# Designing a minibinder against a flavin reductase-like protein

Target, a flavin reductase-like domain-containing protein from Candidatus Pelagibacteraceae: MINNFKLALSNYPTGIICIFSKNLKGYYDSIIINSFASVSLKPLLVLWSLDKKSSKFNVFKNSKNHIVVILSGNQKKITKELAFQKDQISKKEFSNILKKSICYFTCSKNKVIKAGDHLTFFLKINKISQIKKNRPLIYYKKKFLIL

Starting binder, 94 residues: SDDDDDDGYIAFLLYIFGIFDPDELSEKVYKYAKELKRLQSKNPGISFKKNVSEFVDLLDEFEENKKNKKKQKKIVKEFKRFMKRLKKYIKEKQ

Computed backbone of the complex, before any changes:
Amino acid sequence: MINNFKLALSNYPTGIICIFSKNLKGYYDSIIINSFASVSLKPLLVLWSLDKKSSKFNVFKNSKNHIVVILSGNQKKITKELAFQKDQISKKEFSNILKKSICYFTCSKNKVIKAGDHLTFFLKINKISQIKKNRPLIYYKKKFLIL
Amino acid sequence: SDDDDDDGYIAFLLYIFGIFDPDELSEKVYKYAKELKRLQSKNPGISFKKNVSEFVDLLDEFEENKKNKKKQKKIVKEFKRFMKRLKKYIKEKQ
Repeated sequence: MINNFKLALSNYPTGIICIFSKNLKGYYDSIIINSFASVSLKPLLVLWSLDKKSSKFNVFKNSKNHIVVILSGNQKKITKELAFQKDQISKKEFSNILKKSICYFTCSKNKVIKAGDHLTFFLKINKISQIKKNRPLIYYKKKFLIL
Repeated sequence: SDDDDDDGYIAFLLYIFGIFDPDELSEKVYKYAKELKRLQSKNPGISFKKNVSEFVDLLDEFEENKKNKKKQKKIVKEFKRFMKRLKKYIKEKQ
């Protein structure tokens, strides 16, 4: 049943989001997700969900702030690299990813709830930076697409 | 950490890359992707940035040649050679 659920969801197009968290040494951890949604206008809230089995679980569970990045279609290669690597990234590499993105949000945690085998983070948006006209990176029917 | 079989995240990543056509060559690439993730988890003090970038280049080449099975077979051999180089790199860094 789980494989049929994933197959069914592949028929629902999503954007691709990178979540960053800055560690105490000034490096960044990242995770690529598609479990993102808008929630509220007053206050400005978004959500995303994290698998408890993720190797990044403790990093994002314990971090104070999440940086939410809406990826551009021109970031397909770096998105794949971020998805497969475990390495943290430098401030310079992080800044370059943000510069090329459609937009990014600086967020703090508003509420964290247990959602089965996931945690769901409700994030308050503190700052919205740059909104470019680039076409988004899309996940649909098991493909990266540029619309 | 307890990352012993993250089929969900690896499956999600491979869905993103369009590799989940059920054939013999795609199954081999999936096994190499799992092994890359496993080796990174077992070696937390080693940087894999360049290795991951090379692996992604091979994934792109594999997907670009989805209609050419002869070419895909050659690319799977490149994945096998990549895995040998990766294991040598890890041994040198230990």

The site centered on target F84, in a helix bearing K77, K80 and E81. Binder helices 2 and 3 covered this region and the following loop, while helix 1 reached toward target I33, N34, Y139 and F144. All structures and binding changes here were computed, and none was measured.

Each step mutated the incumbent, the best design so far. Mutations are always in the binder, and target residues are labeled as such.

## Helix 2 and its surroundings

Step 1 was K37F, at a helix 2 lysine that rested on target F84. It came out far ahead in the prediction and became the incumbent. F37 touched both target F84 and K86, and binder D5 and D6 gained hydrogen bonds to target K53 and S55. The ring probably covered this greasy patch better, and removed a positive charge beside target K86.

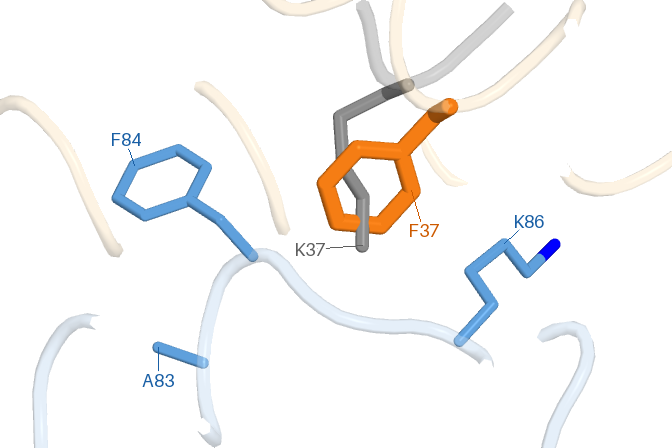
K37F beside target A83, F84 and K86, with the old side chain gray, the new one orange and the target's residues blue. The close-ups each come from a single predicted structure, whose polar contacts are dashed; the text counts only contacts that most of the models share.

Step 2 paired D21E, at a loop residue grazing target K142, with E63D, at a helix 3 residue without lasting target contact. The calculation disfavored the pair. Neither new residue engaged the target, so the contacts offered little explanation.

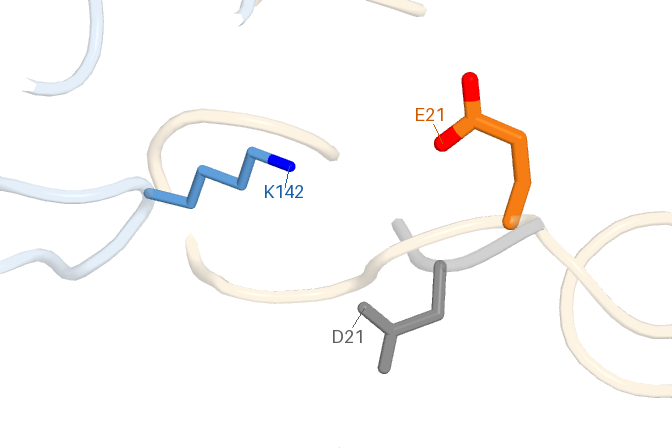
D21E near target K142.

Step 3, F37M, replaced the ring lying against target F84 and K86. It was predicted to bind worse. Methionine reached the same residues, suggesting that a flat, rigid ring fitted them better than a flexible chain.

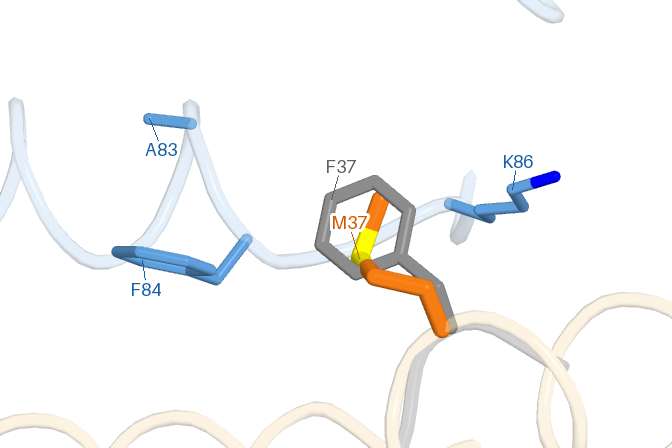
F37M with target A83, F84 and K86.

## Helix 1 and the hydrophobic face

In step 4, Y15K replaced a tyrosine that contacted target S10, Y139 and K142 and hydrogen-bonded to that Y139. The variant fell behind in the prediction. K15 only brushed target Y139, K142 and K143, and its charge was probably unwelcome beside those lysines.

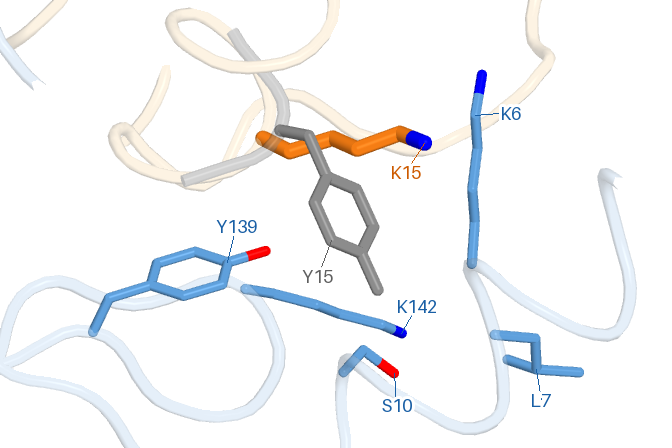
Y15K with target S10, Y139 and K142.

Step 5 tried Y9Q. Y9 lay against target I31 and hydrogen-bonded to the backbone of target I32. Predicted binding diminished sharply. Glutamine bonded to target S55 instead, and binder D4 and D5 lost their hold on target S55 and K53. The tyrosine may have helped seat the whole N-terminal end.

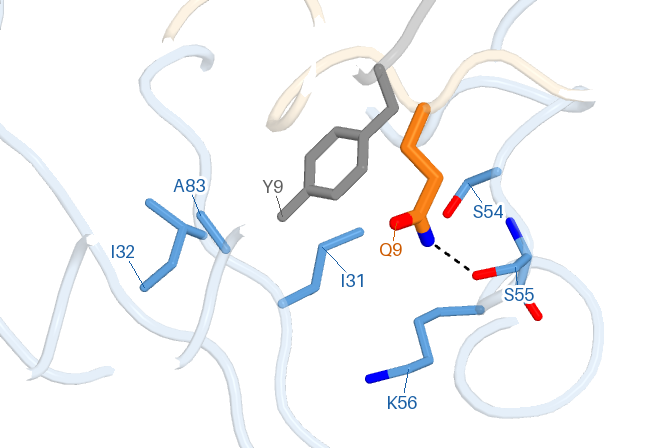
Y9Q with target I31, I32 and S55.

Step 6 combined F12E, at a ring touching target I33 and N34, with S53H, at a helix 3 serine hydrogen-bonded to target E81. The result was predicted to bind worse. H53 preserved that bond, but E12 made no lasting contact, so losing the ring was the likelier cause.

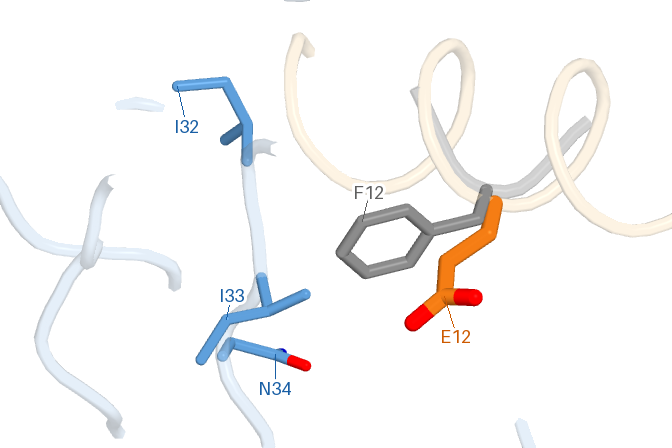
F12E with target I32, I33 and N34.

Step 7 brought I16M, where the isoleucine met target Y139, and F37Y, at the ring on target F84 and K86. These were disfavored by the calculation. M16 additionally reached target F144 and Y37 bonded to the backbone of target A83, but binder Y15 lost its bond to target Y139. New contacts did not guarantee a gain, and neither mutation could be singled out.

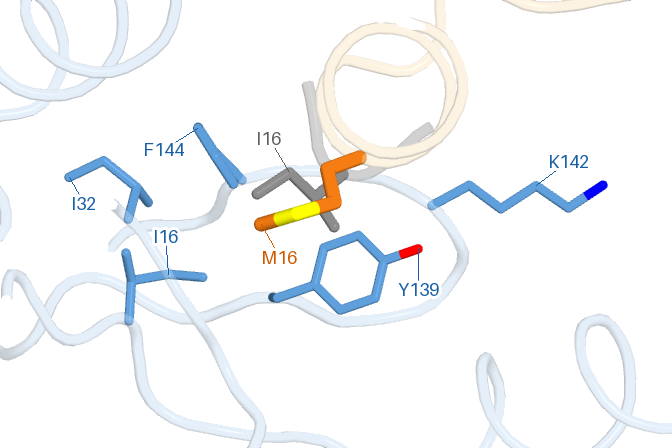
I16M with target I16, Y139 and F144.

Step 8, F55M with L59Y, changed two helix 3 residues that both leaned on target F84. It came out far behind in the prediction. Neither replacement stayed in touch with the target, which suggested that the original shapes mattered for enclosing that ring.

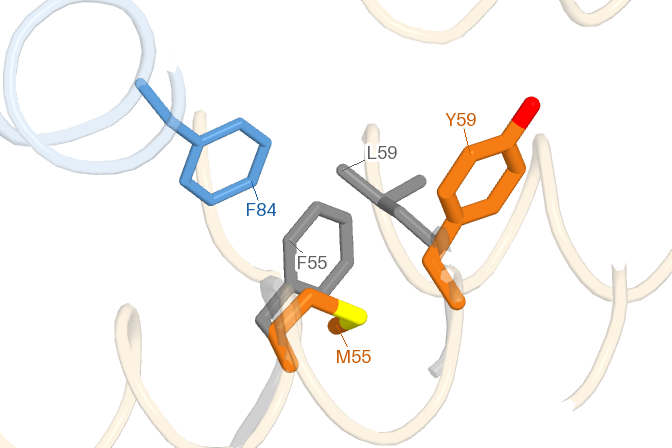
F55M and L59Y around target F84.

Step 9 was Y9L, at the tyrosine contacting target I31 and the I32 backbone. It was predicted to bind much worse. L9 had no persistent target contact, and binder D5 and D6 lost hydrogen bonds. Hydrophobicity alone apparently could not replace tyrosine's reach and hydroxyl.

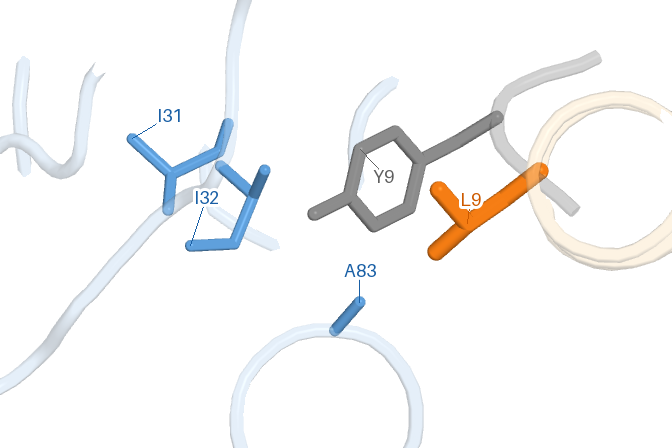
Y9L with target I31, I32 and A83.

## The charged rim and nearby loops

Step 10 joined Y15E, at the tyrosine on target S10, Y139 and K142, to S53K, at the serine bonded to target E81. The pair was predicted to boost binding and became the incumbent. E15 hydrogen-bonded to target Y139 and touched K142, binder K53 lay against target E81, and binder D60 gained a salt bridge to target K77. Both new residues faced opposite charges, a plausible benefit, though their shares could not be separated.

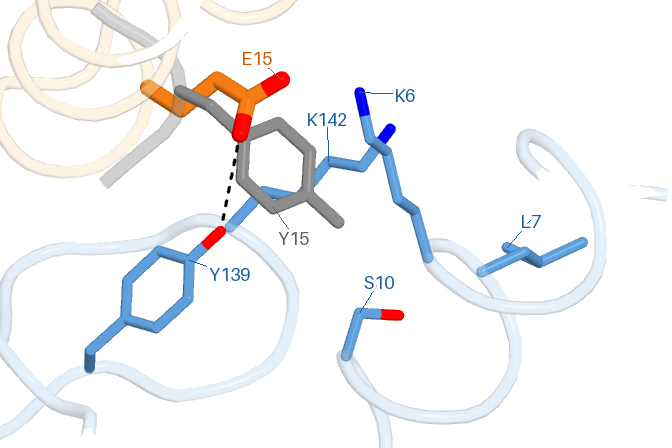
Y15E with target S10, Y139 and K142.

Step 11 made D4L, at an N-terminal residue touching target S55, and V56K, at a helix 3 valine nestled against target K77, K80 and E81. The calculation strongly disfavored it. No reliable bound arrangement emerged, leaving no new contacts to interpret. A long, positive side chain may have been hard to fit beside two target lysines, but D4L could also have contributed.

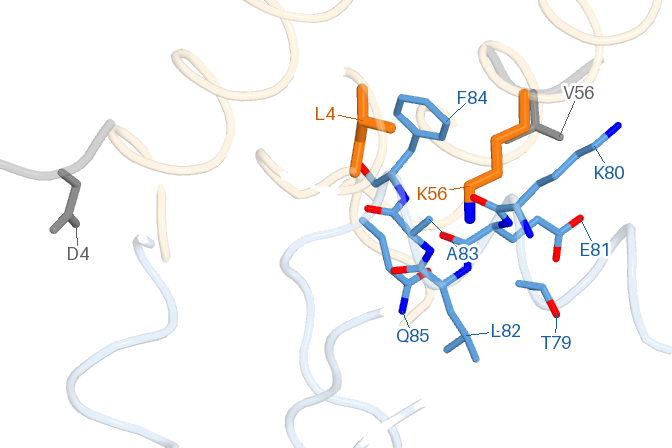
V56K and D4L, overlaid on the earlier design's pose, with target K80, E81 and F84.

Step 12 tested S41N and K49E. S41 in helix 2 hydrogen-bonded to target K86, while K49 in helix 3 touched target D87 and formed a salt bridge with target E93. Predicted binding dropped steeply. N41 lost the hydrogen bond, and E49, despite a backbone bond to target D87, put a negative charge near target E93. Attraction had probably turned into repulsion.

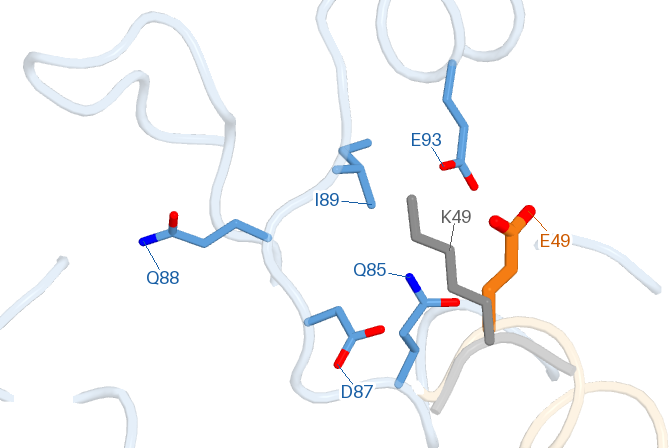
K49E with target D87, I89 and E93.

In step 13, L13V shortened a helix 1 residue on target A83 and F84, and F37R replaced the ring on target F84 and K86. This variant trailed far behind in the prediction. V13 touched target F144 instead, and R37 offered only a hydrogen bond to the backbone of target A83. Both had left target F84, which likely explained the loss.

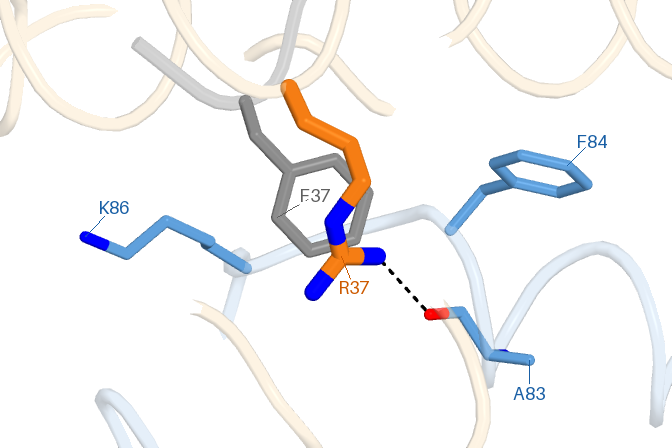
F37R with target A83, F84 and K86.

Step 14 introduced P22G in the loop before helix 2 and L25N within that helix, where neither original residue had lasting target contact. The calculation favored the pair, making it the incumbent. The new residues also stayed off the target, and binder F20 lost contact with target K142. The contacts did not explain the gain, though the loop may have settled differently.

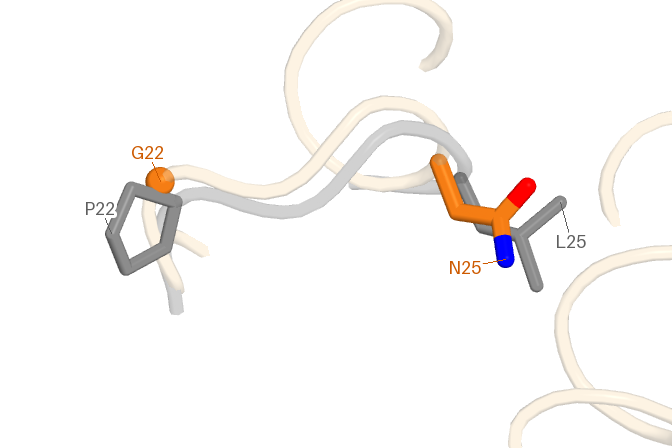
P22G and L25N, with no target residue close enough to draw.

## Helix 1 and its partner helices

Step 15 combined Y9L, removing the tyrosine on target I31 and I32, with D60E, at a helix 3 aspartate salt-bridged to target K77 and K80. It was predicted to bind much worse. E60 kept those bridges, whereas L9 only skimmed target I32. Given step 9, Y9L was probably responsible.

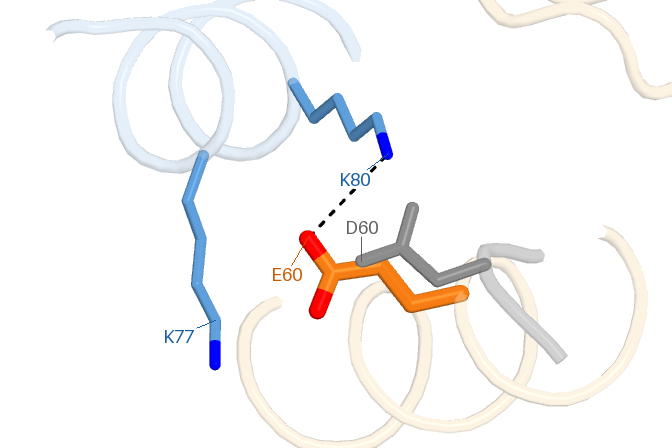
D60E with target K77 and K80.

Step 16 restored two starting residues through E15Y and F37K. E15 by then only grazed target Y139 and K142, while F37 still covered target F84 and K86. The prediction placed it far behind. Y15 touched target K142, and K37 retained target F84 but lost K86. This mirrored step 1, pointing to F37K for at least part of the loss.

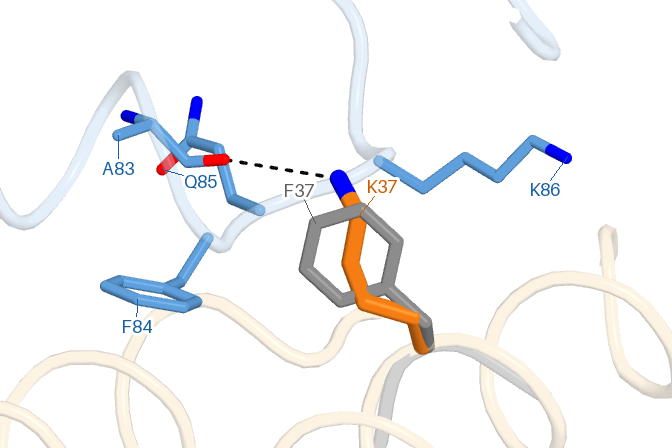
F37K with target F84, Q85 and K86.

Step 17 paired F12R, at the ring on target I33 and N34, with D57E, at a helix 3 aspartate salt-bridged to target K77. The calculation heavily disfavored them. The binder could not be placed with confidence, so any reason was tentative. As in step 6, a charge had replaced F12, a more drastic change than lengthening an acid.

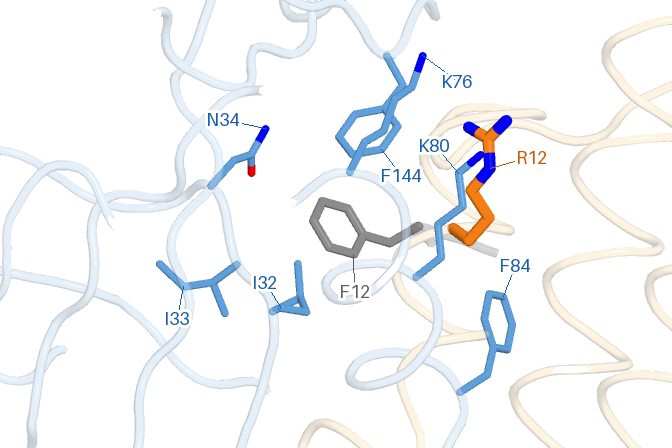
F12R, superposed on the earlier design's pose, with target I32, I33 and N34.

Step 18 made Y9I, at the tyrosine against target I31 and I32, and L59I, at the leucine against target F84. Binding was predicted to diminish greatly. Neither isoleucine held a target contact, and binder D5 let go of target K53. Branching close to the backbone probably left both short of their partners.

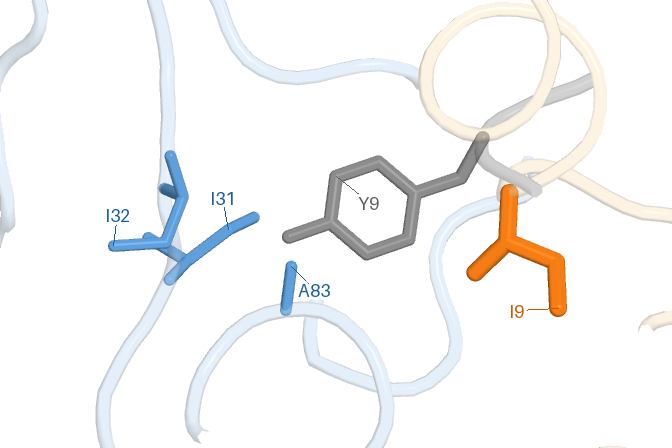
Y9I with target I31, I32 and A83.

## What this target wants

The best design came from step 14. It carried K37F, Y15E, S53K, P22G and L25N, and was predicted to bind far better than the start, with a confidently modelled interface.

Final binder: SDDDDDDGYIAFLLEIFGIFDGDENSEKVYKYAKELFRLQSKNPGISFKKNVKEFVDLLDEFEENKKNKKKQKKIVKEFKRFMKRLKKYIKEKQ

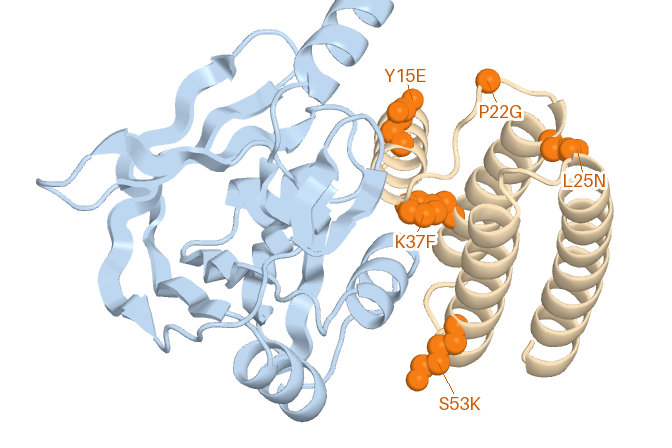
The final complex, with the target pale blue, the binder pale orange and side chains that differ from the start as orange spheres.

The predictions favored a hydrophobic enclosure of target F84, built from binder L13, L14, F17, F37, V52, F55 and L59. Phenylalanine at 37 beat lysine and methionine in direct comparisons. On helix 1, they favored Y9, with its ring on target I31 and its bond to the I32 backbone, and, less directly, F12 on target I33 and N34.

Around that core, the favored design matched charges, placing binder D57 and D60 by target K77 and K80, binder K49 by target E93, binder K53 by target E81, and binder E15 loosely near target K142. Binder D5, D6, Q40 and S41 added hydrogen bonds to target loops.

The calculations argued against replacing Y9, putting lysine at 15, or giving up the ring at 37. Paired mutations also cautioned against charges at 12 or 56, an acid at 49, and reshaping the side chains around target F84.